# Reshaping a nanobody against a HicB antitoxin

The target is a type II toxin-antitoxin system HicB family antitoxin from a candidate division KSB1 bacterium.

Target sequence: MKLLTKEKDTAIFVPEKKMDVVVFRDDDQYTAYCPDLDLATAQDSPEAAIEDIILAIREYVEDYMKNFETYSKSPNRKQHLPLIQHIVSLKDDWELREIIEVRYGDIYIRSV

Starting nanobody (both chains are numbered sequentially): QVQLQESGGGLVQTGGSLRLSCKASGRTFSTRAMAWSRQAPGKQREFVASITWDGGYAYYSGSVKGRFTVSRDNAKETVYLQMNDLKPEDSAVYYCAASRLKSFGLSIDQYDYWGRGTQVTVSS

The two are predicted to dock like this:
């Protein structure tokens, strides 16, 4: 990070995003998907879907910490731990929103 | 722990319909997202459909959208898959799945508990 003087050299810095939330329309519903944590929510509006996934993320983080042995050893979920620990360190809901990048558009889903 | 028991599989002709049921045991059924997957011989398990904990929203793979409907009855602790306009490529073992979470996922990796499966065979 570069510190700039106020008078002649001004730069604007933005927070580094740590998570993506992709919002897409599927018929009459909107889905918000967080690939970093493999979480999805669906609602009647994109705004409601975004609010719901933010809540889902916080609920998941709380449950992860309450059931740490189960999640941290899970093949599907153990790699979420660094991001979980980062979210735990955040002070409030606003700081969580600061690390989220919201994108609108389609996604591809395929079986592996 | 959650135990899942699928039923309703069988042999059906192309263009026919079949309804699968999955009965869950466990105290927290109504707080879990549920899904269906399927696996054909020699292929990997693939996501079919999922439904939110309250049944308000569903998501479908492109291969079944418009033909299959997922639903749930929380009072009966049961999730359903209505399969219409069946095709030979729908032949597979169908698995019911539950998440630890209310949030559903768009991949099979989101689901933590799996049933033993029920065979669906669609003849020409």
């Amino acid at each position: 990070m570069k510190l700039l003087t106020k008078e002649k050299d001004t730069a604007i810095f933005v927070p580094e995003k740590k998570m993506d939330v992709v919002v897409f329309r599927d018929d009459d519903q909107y889905t918000a998907y967080c690939p970093d944590l493999d979480l999805a929510t669906a609602q009647d509006s994109p705004e409601a879907a975004i609010e719901d996934i933010i809540l889902a993320i916080r609920e998941y983080v709380e449950d992860y910490m309450k059931n740490f042995e189960t999640y941290s050893k899970s093949p599907n979920r153990k790699q979420h731990l660094p991001l979980i620990q980062h979210i735990v360190s955040l002070k409030d809901d606003w700081e969580l929103r600061e690390i989220i990048e919201v994108r609108y558009g389609d996604i591809y889903i395929r079986s592996v | 722990q959650v135990q899942l028991q699928e039923s309703g599989g069988g042999l059906v002709q192309t263009g026919g319909s079949l309804r699968l049921s999955c009965k869950a045991s466990g105290r927290t059924f109504s707080t879990r997202a549920m899904a269906w997957s399927r696996q054909a011989p020699g292929k990997q398990r693939e996501f079919v459909a999922s439904i939110t904990w309250d049944g308000g929203y569903a998501y479908y793979s492109g291969s079944v959208k418009g033909r299959f409907t997922v639903s749930r009855d929380n009072a009966k602790e049961t999730v359903y898959l209505q399969m219409n306009d069946l095709k030979p490529e729908d032949s597979a073992v169908y698995y019911c799945a539950a998440s630890r979470l209310k949030s559903f996922g768009l991949s099979i990796d989101q689901y933590d508990y799996w049933g033993r499966g029920t065979q669906v065979t669609v003849s020409s």

Every statement about binding here, like every structure, comes from prediction rather than measurement.

## CDR3 and the target's acidic helix

What happens when the starting nanobody, our first reference, receives K102R/S103A in CDR3? It is predicted to bind much more tightly. Lys102 has no steady partner, whereas Arg102 forms salt bridges with target Asp52 and Glu59, plausibly helped by its broad guanidinium group. Ala103 rests against target Leu39, which serine only grazes, and binder Tyr57 shifts toward target Asp26 and Thr31. Either change could contribute, and both enter the reference.

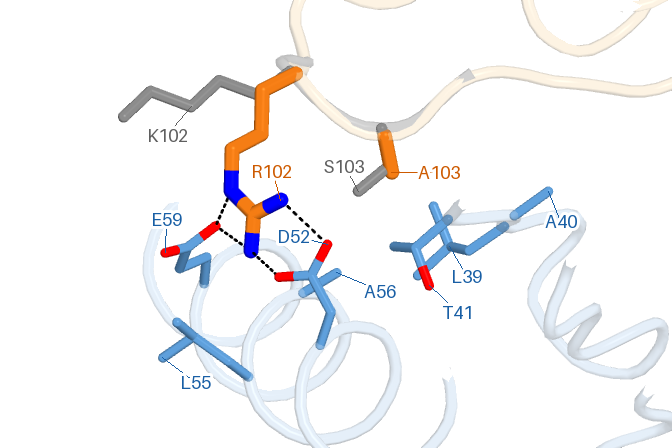
K102R/S103A, with old side chains in gray, new ones in orange, and target residues including Leu39, Asp52 and Glu59 in blue. Dashes in these pictures mark polar contacts in a single prediction; a bond that most other predictions lack is treated as absent in the text.

How does the loop respond to L101Y/L106I? The modelled interaction gets far weaker. In the reference, Leu101 lies against target Tyr60, and Leu106 nestles among target Phe24, Tyr33, Ala40 and Ile109. The mutant cannot be placed reliably, so a poor fit of the larger ring or the differently branched isoleucine is only an inference.

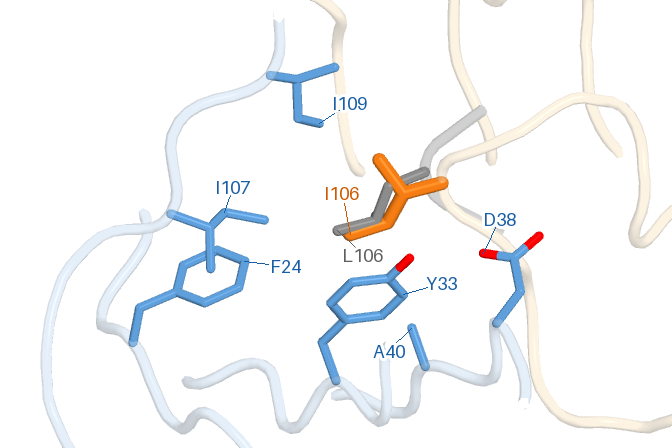
L106I beside target Phe24, Tyr33, Ala40 and Ile109.

What about replacing two arginines, with R100Q/R102K? This is predicted to impair binding greatly. Gln100 keeps arginine's contact with target Tyr71, but Lys102 loses the salt bridges to target Asp52 and Glu59. Positive charge alone seems insufficient at 102, although the glutamine may share the blame.

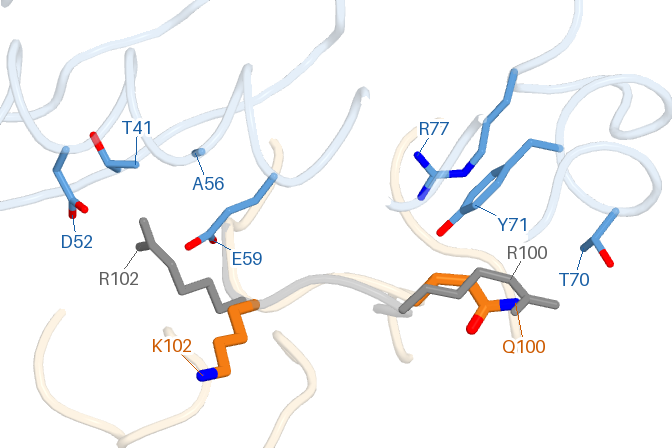
R100Q/R102K with target Asp52, Glu59 and Tyr71.

## Around the target's strands

Where does G56T/F104I take us? The modelled interface deteriorates. Thr56, like glycine, only skims target Gln29. Ile104 retains the backbone hydrogen bond and packing with target Ala40 but loses the phenyl ring's contacts with target Thr31, Thr41 and Ala42. Giving up that coverage with little in return may explain the result.

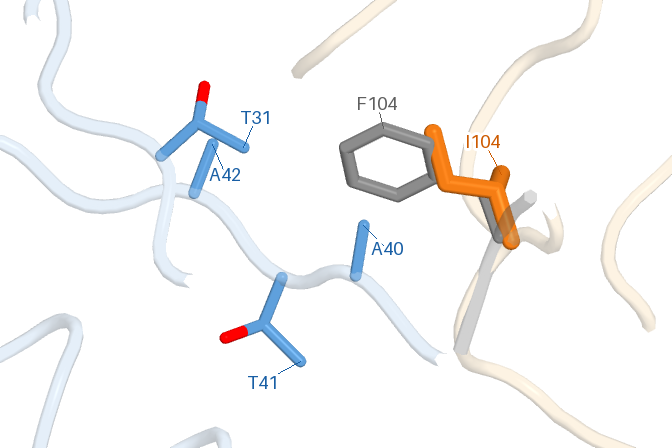
F104I against target Thr31, Ala40, Thr41 and Ala42.

Suppose we introduce two tryptophans, R102W/L106W? The mutant is predicted to bind far more weakly, and its position on the target is uncertain. It removes the charge that pairs with target Asp52 and Glu59, and may overfill leucine's place beside target Phe24 and Tyr33.

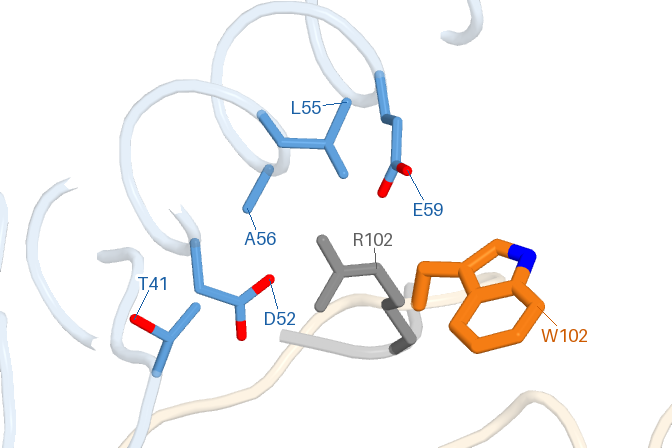
R102W laid onto the reference pose, near target Asp52, Leu55 and Glu59.

What would you expect from A103D/D112N? It is predicted to destabilize the complex severely. With no trustworthy pose, we can reason only from the reference, where Ala103 touches target Leu39 and Asp112 pairs with target Arg77. Aspartate would bring charge to a nonpolar contact, while neutral asparagine cannot keep the salt bridge.

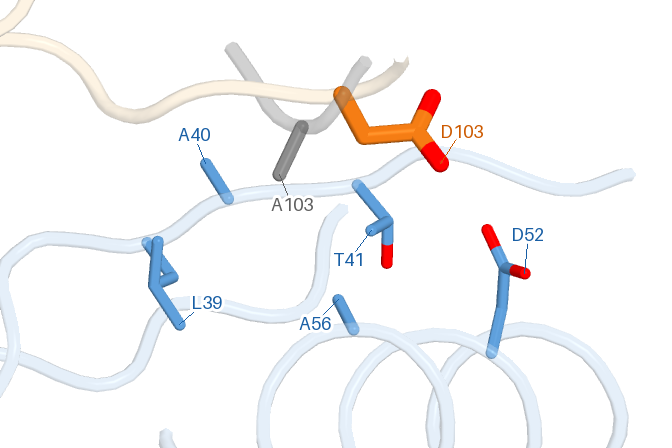
A103D near target Leu39, Thr41 and Asp52.

And R102Y/D109I? The modelled interaction becomes much weaker, and no dependable arrangement emerges. Tyrosine cannot reproduce Arg102's salt bridges to target Asp52 and Glu59, and isoleucine may be a poorer neighbour than Asp109 for the polar target Asn76.

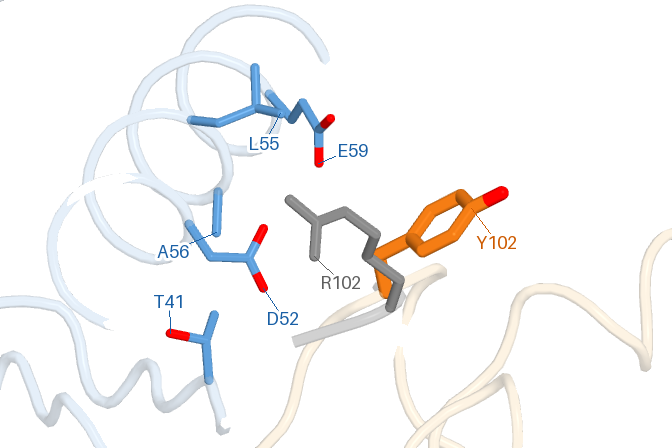
R102Y overlaid on the reference pose, with target Asp52, Ala56 and Glu59.

## The CDR2 edge

What does W53P/G56S do in CDR2? It is predicted to improve binding, and both changes join the reference. Neither tryptophan nor proline at 53 holds a steady target contact, and Ser56 brushes target Gln29 just as glycine does. The contacts do not explain the gain, though both changes restrict backbone freedom and might settle the loop.

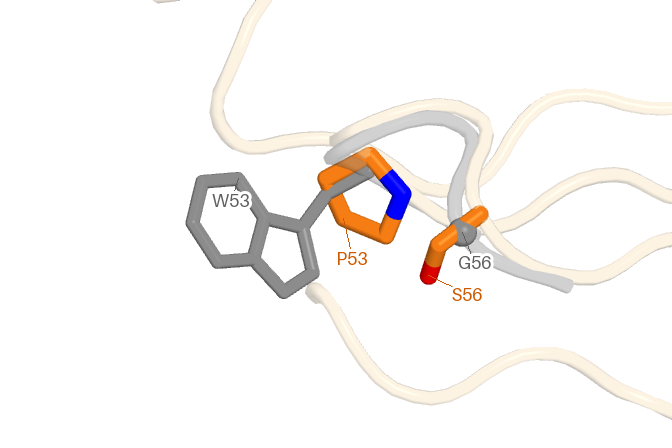
W53P/G56S, with no target residue close enough to be drawn.

## Around target Asp38, Asn76 and Arg77

How does D109W/Y111F fare, further along CDR3? The mutant is predicted to bind more weakly. Trp109 preserves aspartate's packing and backbone hydrogen bond with target Asn76, while Phe111 loses only tyrosine's glancing touch on target Arg77. Such similar contacts leave the cause unclear.

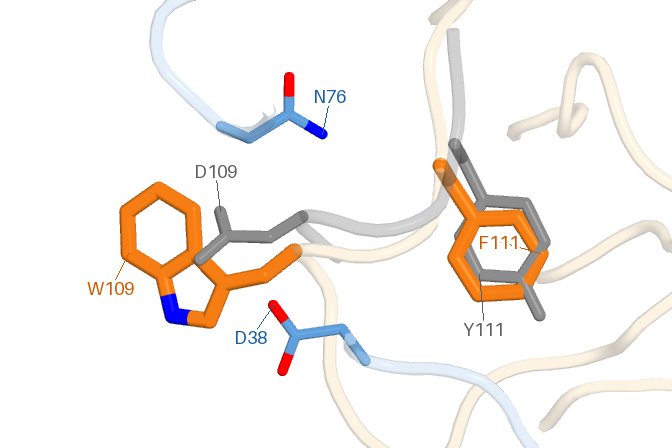
D109W/Y111F beside target Asp38 and Asn76.

What follows from R102K/Q110S? The modelled interaction gets weaker. Ser110 trades glutamine's packing against target Asp38 for a hydrogen bond to that residue's backbone, and keeps its own backbone bond to target Arg77. Lys102 again finds no lasting partner, so losing the salt bridges to target Asp52 and Glu59 is a likely cost.

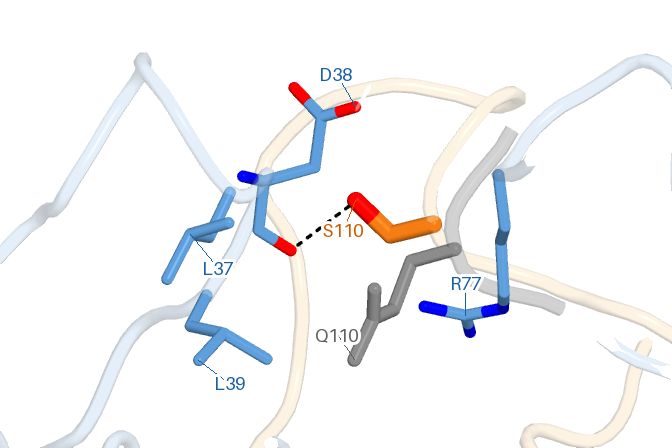
Q110S among target Leu37, Asp38, Leu39 and Arg77.

Does a more positive loop, through S107R/D109S, make a difference? Predicted binding stays about the same, and the reference stands. Where Ser107 hydrogen-bonds to target Asp38, Arg107 makes a salt bridge and also bonds to target Tyr33 and the backbone of target Pro35. Ser109 leaves target Asn76 for Asp38. Losses elsewhere, including binder Lys65's salt bridge to target Asp27, may offset the gains.

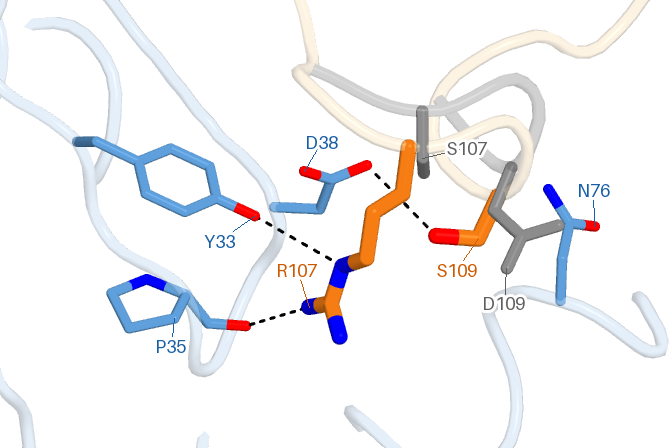
S107R/D109S with target Tyr33, Pro35, Asp38 and Asn76.

What if that arginine comes in different company, as S99A/S107R? The pair is predicted to impair binding. Arg107 again engages target Asp38 and Pro35, and Ala99 gives up only serine's faint contact with target Arg77. The contacts offer no clear explanation; perhaps Ser99 supports the loop's shape. Gaining a salt bridge guarantees little.

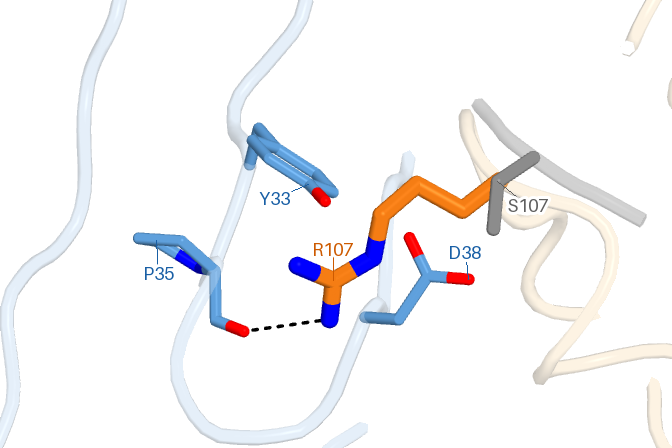
S107R near target Tyr33, Pro35 and Asp38.

## The middle of CDR3

What do you make of F104M/G105R? The modelled interface improves, and this mutant becomes the reference. Met104 keeps the backbone hydrogen bond to target Ala40 but sheds phenylalanine's packing. Gly105 scarcely reaches target Asp38, whereas Arg105 lies along target Asp38, Leu39 and Tyr60 and hydrogen-bonds to the backbone of target Leu37. Binder Arg100 also gains a salt bridge with target Asp63. These additions appear to outweigh both the lost packing and the nearby positive charge of target Arg77, though neither change is tested alone.

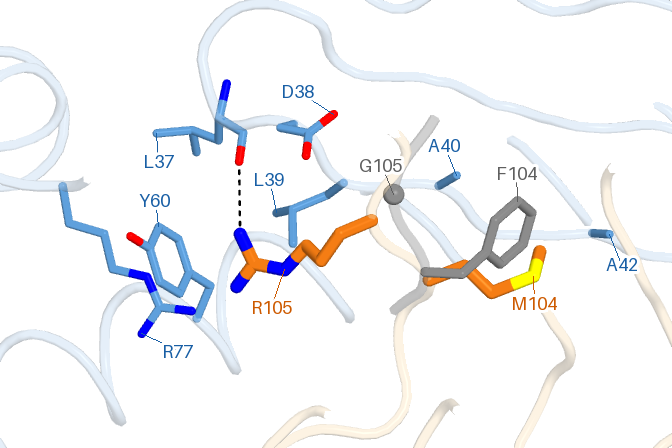
F104M/G105R with target Leu37, Asp38, Leu39, Ala40, Tyr60 and Arg77.

How about R105P/Q110N? These changes are predicted to destabilize the complex. Pro105 loses arginine's hydrogen bond and packing, leaving only marginal contact with target Asp38 and Arg77. Asn110, like glutamine, engages both of those residues, but binder Ser107 loses a hydrogen bond to target Asp38. The result fits a useful role for Arg105, although proline could also distort the loop.

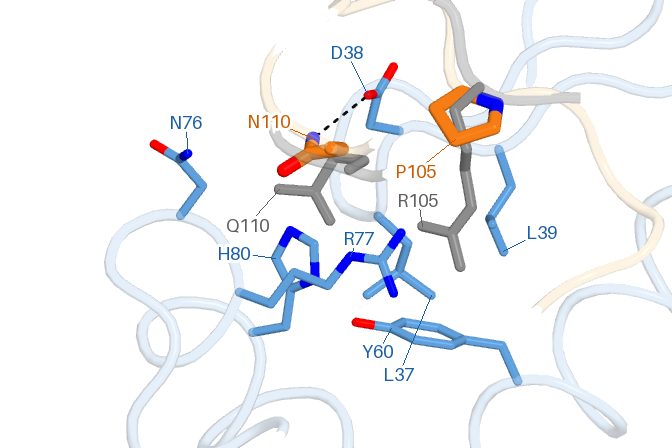
R105P/Q110N near target Leu37, Asp38, Tyr60 and Arg77.

Which way does L106R/D109Q move things? The mutant is predicted to bind more weakly. Gln109 maintains aspartate's contacts with target Asn76. Arg106 still meets target Tyr33 but loses leucine's packing against target Ala40, and binder Ser107 again gives up a hydrogen bond to target Asp38. A charged group probably suits this largely nonpolar patch poorly.

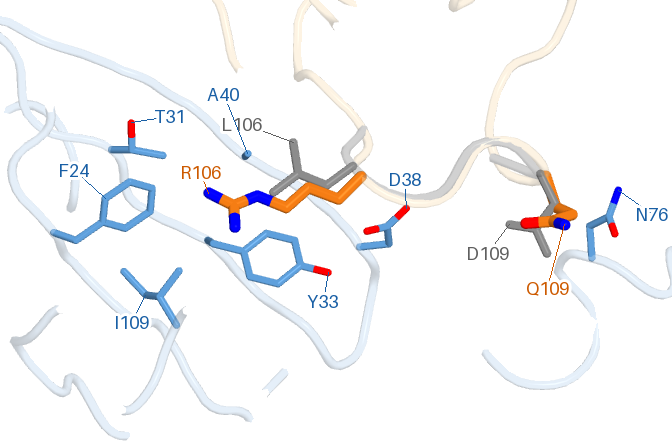
L106R/D109Q with target Phe24, Tyr33, Ala40 and Asn76.

What comes of R100E/L101W? The modelled interface deteriorates sharply. Arg100 pairs with target Asp63 and hydrogen-bonds to target Tyr71; Glu100 holds neither, possibly repelled by the acidic helix. Trp101 keeps leucine's contact with target Tyr60 but exchanges target Asp63 for Glu59. Its bulk may disturb its neighbours, since binder Arg102 and Arg105 lose packing against target Glu59 and Tyr60, respectively.

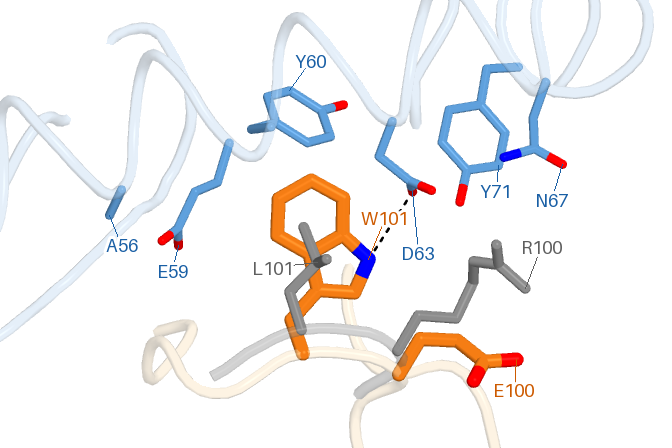
R100E/L101W facing target Glu59, Tyr60, Asp63 and Tyr71.

## The whole interface

The best design carries W53P/G56S/K102R/S103A/F104M/G105R. It is predicted to bind much more tightly than the start, with a confidently modelled interface.

Final sequence: QVQLQESGGGLVQTGGSLRLSCKASGRTFSTRAMAWSRQAPGKQREFVASITPDGSYAYYSGSVKGRFTVSRDNAKETVYLQMNDLKPEDSAVYYCAASRLRAMRLSIDQYDYWGRGTQVTVSS

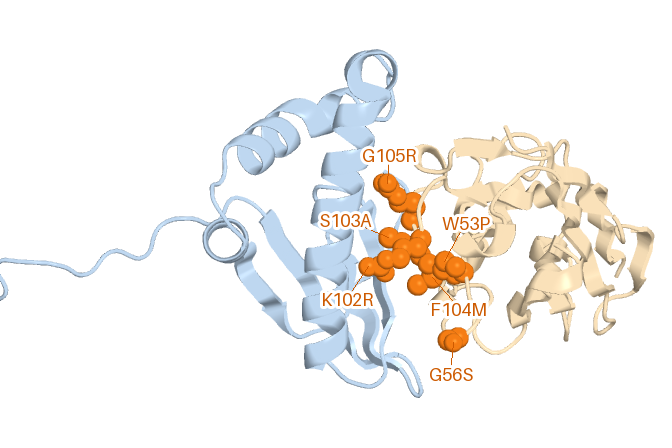
The final complex, with the target in pale blue, the binder in pale orange and side chains that differ from the start as orange spheres.

So what does this target want? The predictions favor a CDR3 with arginines at 100 and 102, facing target Asp63 and the target's Asp52/Glu59 pair, respectively. They favor leucines at 101 and 106 against aromatic target residues, and a small, uncharged residue at 103. Position 104 pairs its backbone with target Ala40, and methionine serves there when accompanied by Arg105.

Polar binder residues Ser107, Asp109, Gln110 and Asp112 engage the patch formed by target Asp38, Asn76 and Arg77. Outside CDR3, binder Tyr57 and Tyr59 supply packing and Lys65 pairs with target Asp26 and Asp27, though these positions are never varied. Binder Pro53 and Ser56 are favored together, perhaps indirectly.

The predictions discourage replacing Arg102, even with lysine, placing acids at 100 or 103, swapping either leucine for the side chains tried, and putting proline at 105. Because every mutant carries two changes, each preference for a single position remains an inference.